# Substitutions in an antibody Fv against a hemerythrin-like protein

The target was a hemerythrin-like domain-containing protein from Pseudomonadota, possibly a single domain of it.

Target sequence: MLAACHERVERMLALQAKLQQYLLDKGCDEPARQAARDVMRYFDLAAPLHHQDEELHVFPPLLAGPDAALRELAGRLAQDHRQMEVAWIEARRTLQAIADSLDSGWTPLTPEQTAALDEFAALYRRHLDDENNSAYPAAQATLLPEAVQAMSEDMMQRRGVAPKTQEPQAGAVLKAKYAP

Starting antibody Fv: VH: EVQLQESGPSLVKPSQTLSLTCSVTGDSISGGWWSWIRKFPGNKLEYMGYIMYGGVTLYHPSLKSRISITRDTSKNQHYLQLSSVTTEDTATYYCANLPLGYWGEGTLVTVSA VL: DIVLTQSPATLSVTPGDSVSLSCRASQSIYNMLHWYQQKSHESPRLLIKYANTLESGIPSRFSGSGSGTDFTLSINSVETEDFGMYFCQQSLLPFYTFGGGTKLEIK

Here is the predicted structure of the unmutated complex.
Amino acid sequence: MLAACHERVERMLALQAKLQQYLLDKGCDEPARQAARDVMRYFDLAAPLHHQDEELHVFPPLLAGPDAALRELAGRLAQDHRQMEVAWIEARRTLQAIADSLDSGWTPLTPEQTAALDEFAALYRRHLDDENNSAYPAAQATLLPEAVQAMSEDMMQRRGVAPKTQEPQAGAVLKAKYAP
Amino acid sequence: EVQLQESGPSLVKPSQTLSLTCSVTGDSISGGWWSWIRKFPGNKLEYMGYIMYGGVTLYHPSLKSRISITRDTSKNQHYLQLSSVTTEDTATYYCANLPLGYWGEGTLVTVSA
Amino acid sequence: DIVLTQSPATLSVTPGDSVSLSCRASQSIYNMLHWYQQKSHESPRLLIKYANTLESGIPSRFSGSGSGTDFTLSINSVETEDFGMYFCQQSLLPFYTFGGGTKLEIK
Repeated sequence: MLAACHERVERMLALQAKLQQYLLDKGCDEPARQAARDVMRYFDLAAPLHHQDEELHVFPPLLAGPDAALRELAGRLAQDHRQMEVAWIEARRTLQAIADSLDSGWTPLTPEQTAALDEFAALYRRHLDDENNSAYPAAQATLLPEAVQAMSEDMMQRRGVAPKTQEPQAGAVLKAKYAP
Repeated sequence: EVQLQESGPSLVKPSQTLSLTCSVTGDSISGGWWSWIRKFPGNKLEYMGYIMYGGVTLYHPSLKSRISITRDTSKNQHYLQLSSVTTEDTATYYCANLPLGYWGEGTLVTVSA
Repeated sequence: DIVLTQSPATLSVTPGDSVSLSCRASQSIYNMLHWYQQKSHESPRLLIKYANTLESGIPSRFSGSGSGTDFTLSINSVETEDFGMYFCQQSLLPFYTFGGGTKLEIK
């Protein structure tokens, strides 16, 4: 579940980069405006929920653990979330300006607008690399099955998905719930 | 300049729901992080919860069964509901743009029979 | 939760004195510590962010120092307008928490 969120973040960052190139090649049209809205929707909704998952369930056991290197890593990753929130403010302003623009009179992004998008993407990519390569493997190695289950239930609850009760056929119920 | 103003009843009876409104001017609430904080008698501050971009919320665990933070971006307002109040919920309630921003003036809410 | 302990609870001084207020965290919060001032009948006001960065519009007599678990707010040459409550706040992990406050009062 957490790794799938990282793949989606990577896809959305790629969409942002593609939007920047598209604006240079073709200017701002409805496809560009829609891409900007899609990026904003993702980082406004799914990304904050993902950060909450990590701050509630991933970073605390590492910070409380015996390994000094992992404590230091988890502390830096928690600080990254605060920096990424600040970077998102400026990046979002740029994306909003794209989404609100009209076909006529388009002007290229300013150097400041381009830097806001690039800084946000760079912070996120470095952060994801550290999480995928170090923090997630370490957390997975330390979490007990009950803690993993409690994490899964909390993640679903915060997203508005009803947690399953005790079920003898979890696979069958889950397939019915999430199948088209 | 961003300004926040709390409004709502100053007196609530035990077991009722406390409902407060935060009106924001000078910035859009769809682009920020909007919080409720309360100060108890004796100056203890408690961060109750927040609503941010897209409507994502997080609530203090001690309040999670009783608290709801919502918003209406068309009115540039966000709201606090705290159900099943007791006299221990008597406090000055602030809305704020956190973690690093402006606070409202605060509104004293007394829970008394 | 990360507990923030402020000391002293009350500090009585004469205008012109220089003072230091302490905030200690129950675990390292790196530089994720902020200082607020609240005067009587006013809203809290952000003074210092990220341990040592002065907020725009705040007088330069205010400064912050520290990292990790031990933080200090310093006021060089207290003015009469500085009397009131001072709170520290951490923003590393939910739930964000406040210290119990230090009251700065006139001697």

The site lay on helices, within the stretch from target Asp44 to Arg93. It mixed nonpolar side chains, such as Leu45, Pro48, Phe59 and Leu63, with polar and charged ones, such as Gln52, Arg82, Glu85 and Arg92. Binder residues are marked VH or VL, and numbering is sequential along each chain rather than by an antibody scheme.

All structures and effects were computed, not measured, with each outcome drawn from comparing how a structure prediction model rated the interfaces. Every candidate was built on the running best and judged against it.

## CDR-H1 and CDR-L3

The first candidate carried VH Trp33→Tyr, at a CDR-H1 position where the indole had rested against target Glu85. The substitution was predicted to improve binding, and the candidate became the running best. Tyrosine kept that packing and formed hydrogen bonds with target Arg82 and Glu85, although VL Tyr30 lost its bond to the backbone of target Arg71. A hydroxyl that can both donate and accept probably suited these oppositely charged neighbours.

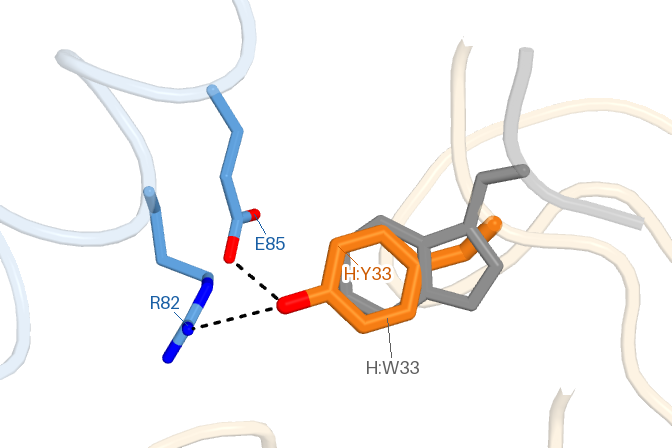
VH Trp33→Tyr beside target Arg82 and Glu85, with the old side chain in gray, the new one in orange and target residues in blue. In every panel, a dashed line is a polar contact in that particular model; only those that persist from model to model count as bonds in the text.

VL Leu93→Phe altered a CDR-L3 residue that lay against target Glu55, Phe59, Pro60 and Leu63. This candidate was inferior by the score. The ring reached target Ala78 but left Pro60, the binder shifted, and VH Tyr33 lost its hydrogen bond to target Arg82. The patch may have fitted a branched side chain better than a larger, flat one.

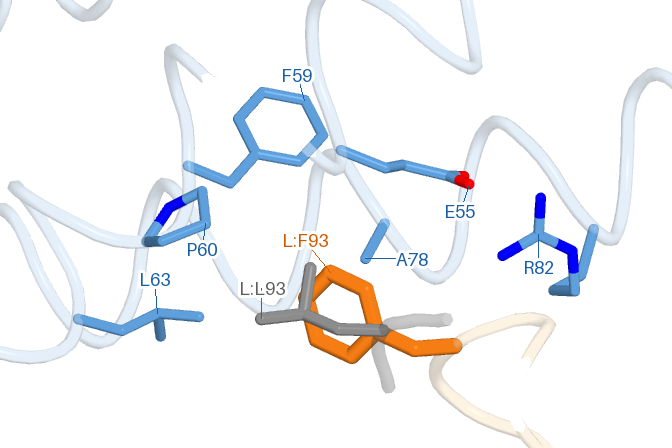
VL Leu93→Phe with target Glu55, Phe59, Pro60, Leu63, Ala78 and Arg82.

## CDR-H2 at target Gln52

VH Tyr50→Leu replaced a side chain that was hydrogen-bonded to target Gln52. The change was expected to reduce affinity. Leucine made no lasting contact with the target, presumably because it had neither the reach nor the polar tip to engage the glutamine amide.

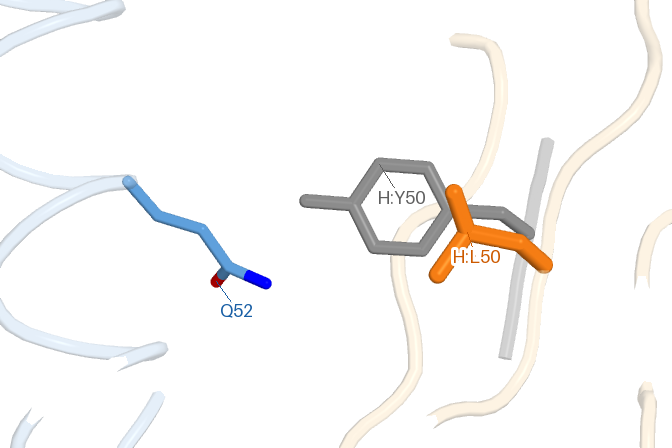
VH Tyr50→Leu near target Gln52.

VH Tyr50→Phe kept the ring and removed only the hydroxyl that had bonded to target Gln52. By the model, this candidate was far less likely to bind. Phenylalanine also found no stable partner, the binder moved, and the backbone bond from VH Thr57 to target Gln52 disappeared too. Together, the two variants suggested that the hydroxyl mattered more than hydrophobic bulk here.

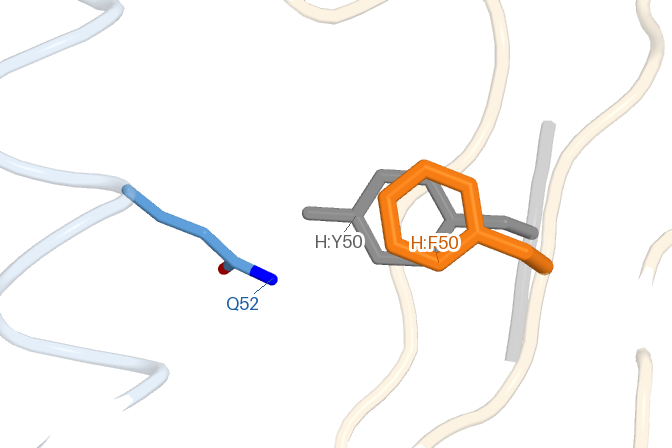
VH Tyr50→Phe near target Gln52.

## The VL loops and CDR-H2

One candidate combined VL Asn31→Ser with VL Leu93→Gln. The asparagine, in CDR-L1, had only grazed target Gln79, while the leucine had covered target Glu55, Phe59, Pro60 and Leu63. The pair was predicted to impair binding severely, and the model could not place the binder reliably. A polar amide on a largely nonpolar patch was a plausible cause, but the two substitutions were not separated.

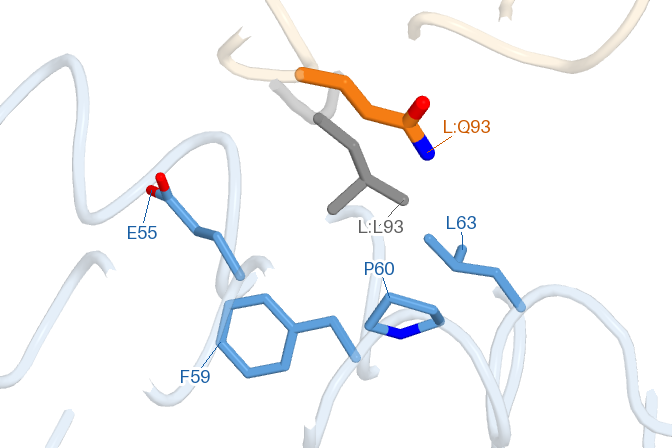
VL Leu93→Gln, one of the paired substitutions, with target Glu55, Phe59, Pro60 and Leu63.

In CDR-H2, VH Tyr53→Phe changed a residue that touched target Pro48, Glu85 and Trp88 and hydrogen-bonded to the Glu85 backbone. The model rated the result less likely to bind. The ring stayed on target Trp88 but otherwise settled against Asp44 and Arg92. Without a hydroxyl it could not bond to the backbone, which may explain the decline.

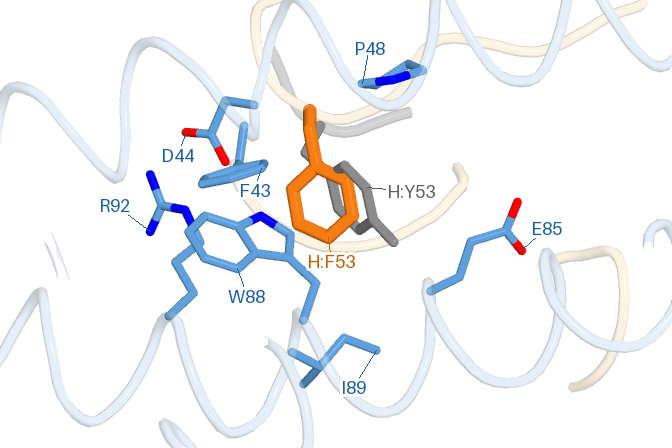
VH Tyr53→Phe among target Asp44, Pro48, Glu85, Trp88 and Arg92.

VL Leu93→Glu put a carboxylate where leucine had met target Glu55, Phe59, Pro60 and Leu63. Affinity was expected to fall sharply. No trustworthy binding arrangement emerged, so there were no new contacts to read. Burying a charge against nonpolar residues is costly, and target Glu55 may have added repulsion.

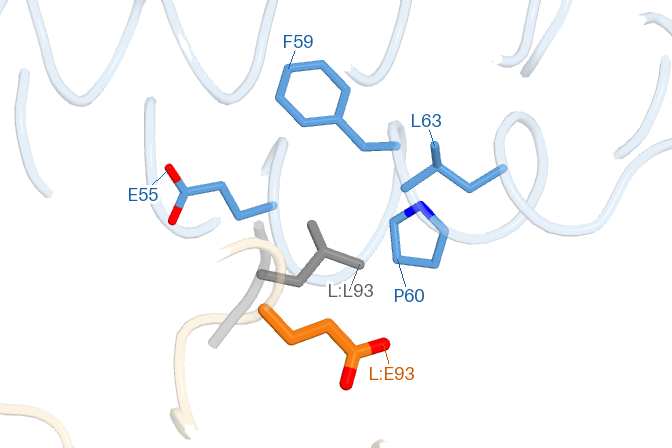
VL Leu93→Glu with target Glu55, Phe59, Pro60 and Leu63.

VH Thr57→Ser removed a methyl group from a CDR-H2 residue whose backbone bonded to target Gln52. The score placed this candidate below the running best. Serine only brushed the glutamine, and the bond was gone. Since that bond came from the main chain, the effect was probably indirect, with the β-branched threonine helping to hold the local shape.

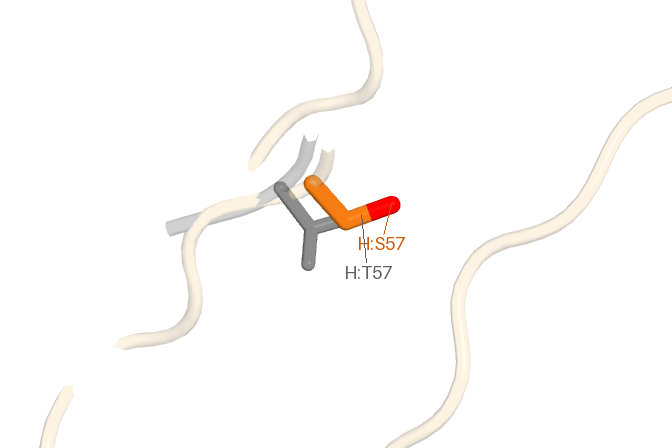
VH Thr57→Ser, with no target residue near enough to be drawn.

VL Leu93→Arg brought a long, positive side chain to the leucine's place against target Glu55, Phe59, Pro60 and Leu63. It was predicted to impair binding greatly. The model again settled on no dependable arrangement, despite the possibility of a salt bridge with target Glu55. With both charges faring so poorly, the likeliest reading was that this position needed nonpolar packing.

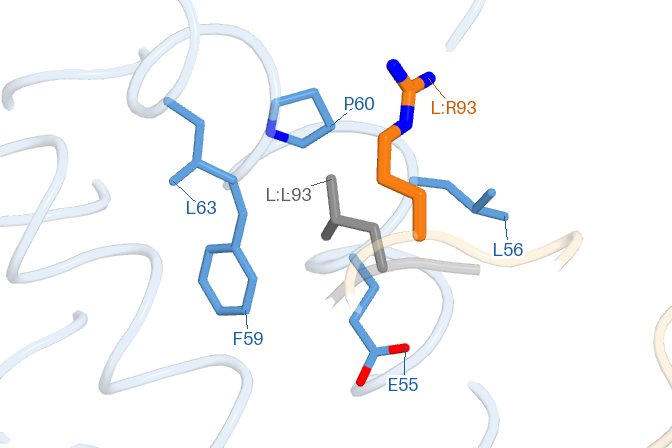
VL Leu93→Arg with target Glu55, Leu56, Phe59, Pro60 and Leu63.

VH Tyr53→Arg and VH Gly54→Ser came together. The tyrosine had contacted target Pro48, Trp88 and Glu85, including its backbone, and the glycine had lain lightly against target Asp44 and Leu45. The candidate was far inferior by the score. Serine pressed against both of those residues and bonded to the Asp44 backbone, but arginine gave up the ring's contacts and sat close to target Arg92. Lost packing and like-charge repulsion could account for the result, though a cost from replacing the flexible glycine could not be excluded.

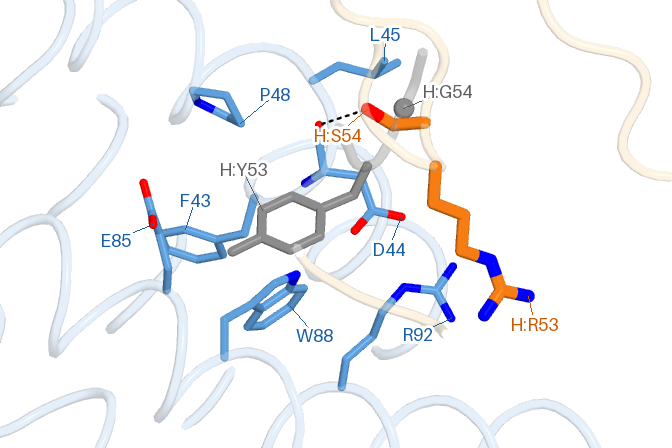
VH Tyr53→Arg and VH Gly54→Ser with target Asp44, Leu45, Pro48, Glu85, Trp88 and Arg92.

## CDR-L3 and CDR-L1

VL Phe95→Pro replaced a CDR-L3 ring that leaned on target Leu56. Predicted binding was essentially unchanged, and the running best was retained. Proline held no consistent contact and the binder shifted. VH Tyr33 lost its hydrogen bonds to target Arg82 and Glu85, while VH Asp27 gained a salt bridge with target Arg93, so losses and gains may have cancelled.

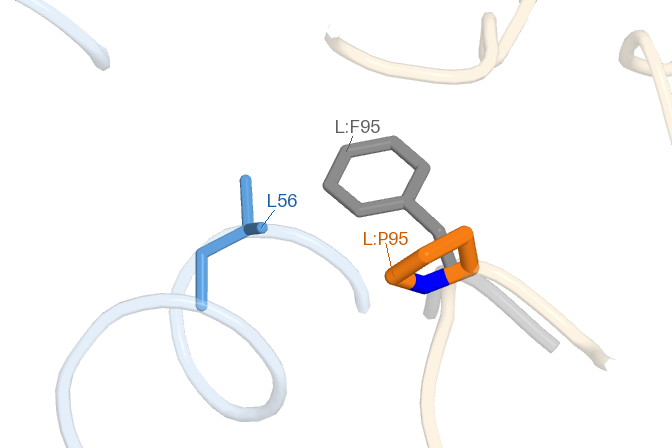
VL Phe95→Pro near target Leu56.

In CDR-L1, VL Tyr30→Phe took the hydroxyl from a ring lying along target Glu72, Gly75 and Arg76. This was expected to enhance affinity, and it was carried forward. Phenylalanine kept target Glu72 and Gly75 and exchanged Arg76 for Leu63. The tyrosine had no hydrogen bond to the target in the running best, so removing its hydroxyl probably cost little and let the ring approach a nonpolar surface.

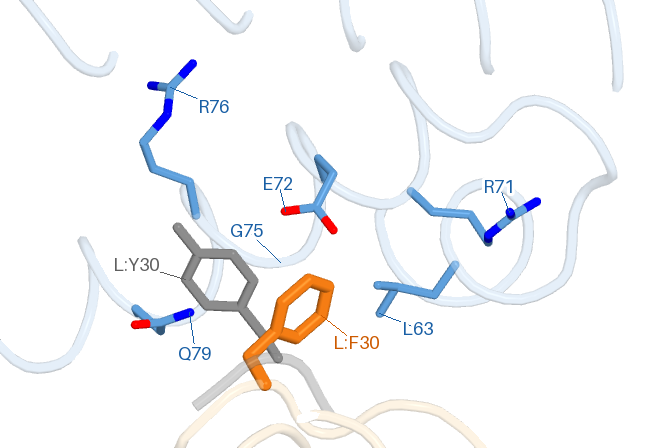
VL Tyr30→Phe with target Leu63, Arg71, Glu72, Gly75, Arg76 and Gln79.

## CDR-H2 and CDR-L3 around target Pro48 and Arg82

VH Met52→Thr was paired with VL Ser91→Asp. The methionine had rested on target Pro48, and the serine, in CDR-L3, had scarcely reached target Arg82. By the model the candidate was more likely to bind, and it became the running best with both substitutions. Threonine kept the proline contact, while aspartate lay against target Arg82 and made a backbone hydrogen bond with it.

The binder also shifted, bringing VH Ile29, VH Tyr53 and VH Leu100 onto target Ile89, Arg92 and Val86, respectively. Losses included the VH Tyr33 bond to target Glu85, VH Tyr53 packing on target Trp88 and VL Phe95 packing on target Leu56. An acid beside arginine and a more compact residue over proline could both have helped, but neither could be credited alone.

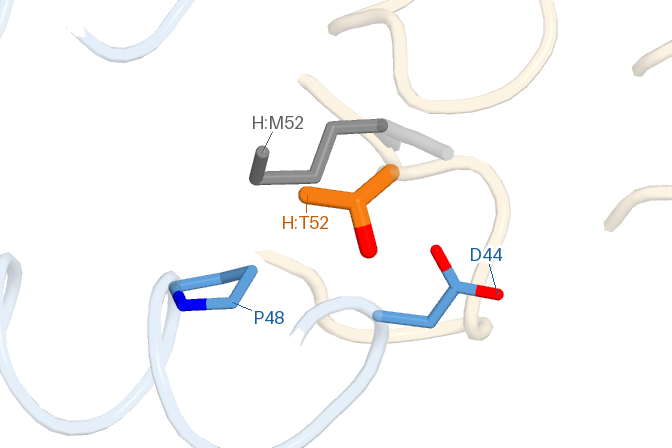
VH Met52→Thr, one of the paired substitutions, with target Asp44 and Pro48.

VL Tyr96→His changed a CDR-L3 residue in marginal contact with target Arg82 and Glu85. The score was about level, and the substitution was not kept. Histidine made no persistent contact, which suggested that the tyrosine had contributed little directly.

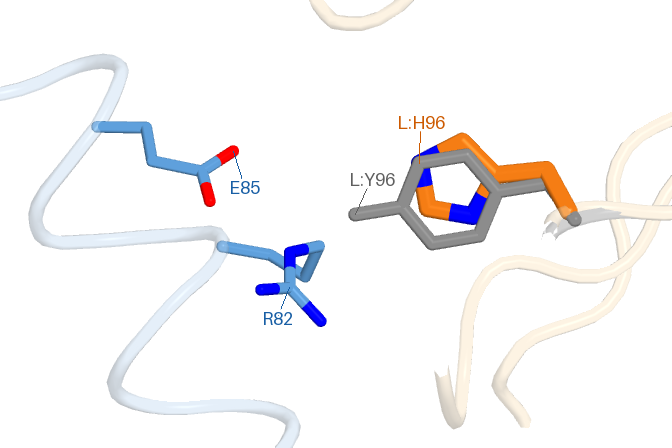
VL Tyr96→His near target Arg82 and Glu85.

## The resulting interface

The best design overall carried VH Trp33→Tyr, VH Met52→Thr, VL Tyr30→Phe and VL Ser91→Asp. It was far superior to the start by the score, and its interface was predicted with confidence.

Final sequence: VH: EVQLQESGPSLVKPSQTLSLTCSVTGDSISGGYWSWIRKFPGNKLEYMGYITYGGVTLYHPSLKSRISITRDTSKNQHYLQLSSVTTEDTATYYCANLPLGYWGEGTLVTVSA VL: DIVLTQSPATLSVTPGDSVSLSCRASQSIFNMLHWYQQKSHESPRLLIKYANTLESGIPSRFSGSGSGTDFTLSINSVETEDFGMYFCQQDLLPFYTFGGGTKLEIK

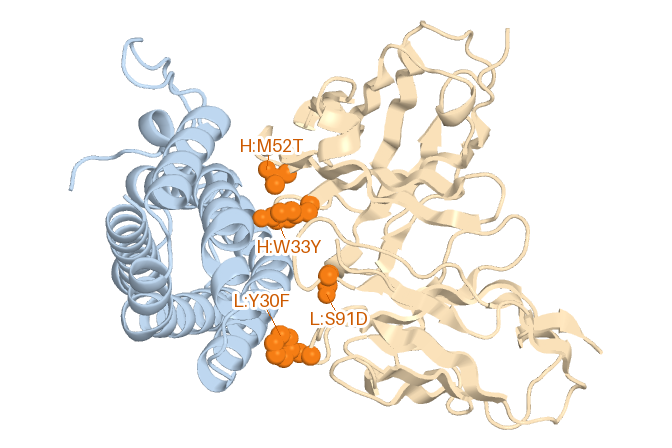
The whole final complex, with the target in pale blue, the binder in pale orange and side chains that differ from the start as orange spheres.

The predictions favored polar anchoring at target Gln52, through the hydroxyl of VH Tyr50 and the backbone of VH Thr57. Over target Phe59, Pro60 and Leu63 they favored leucine at VL 93, with a plain phenyl ring at VL 30 also reaching Leu63. Tyrosine was preferred at VH 33, against target Glu85, and at VH 53, against target Arg92, although the final model showed both packing rather than hydrogen bonding. VL Asp91 at target Arg82 and VH Thr52 at target Pro48 were favored as a pair. Nonpolar VH side chains added packing, with Val56 on target Leu45, Pro48 and Leu49, and Ile29 and Leu100 around target Ile89.

The predictions disfavored charge or a bulky ring at VL 93, removal of the hydroxyl at VH 50 or VH 53, and serine at VH 57. Glutamine at VL 93 and arginine at VH 53 also looked best avoided, though each was seen only alongside another substitution. VL 95 and VL 96 tolerated the replacements tried, without predicted gain.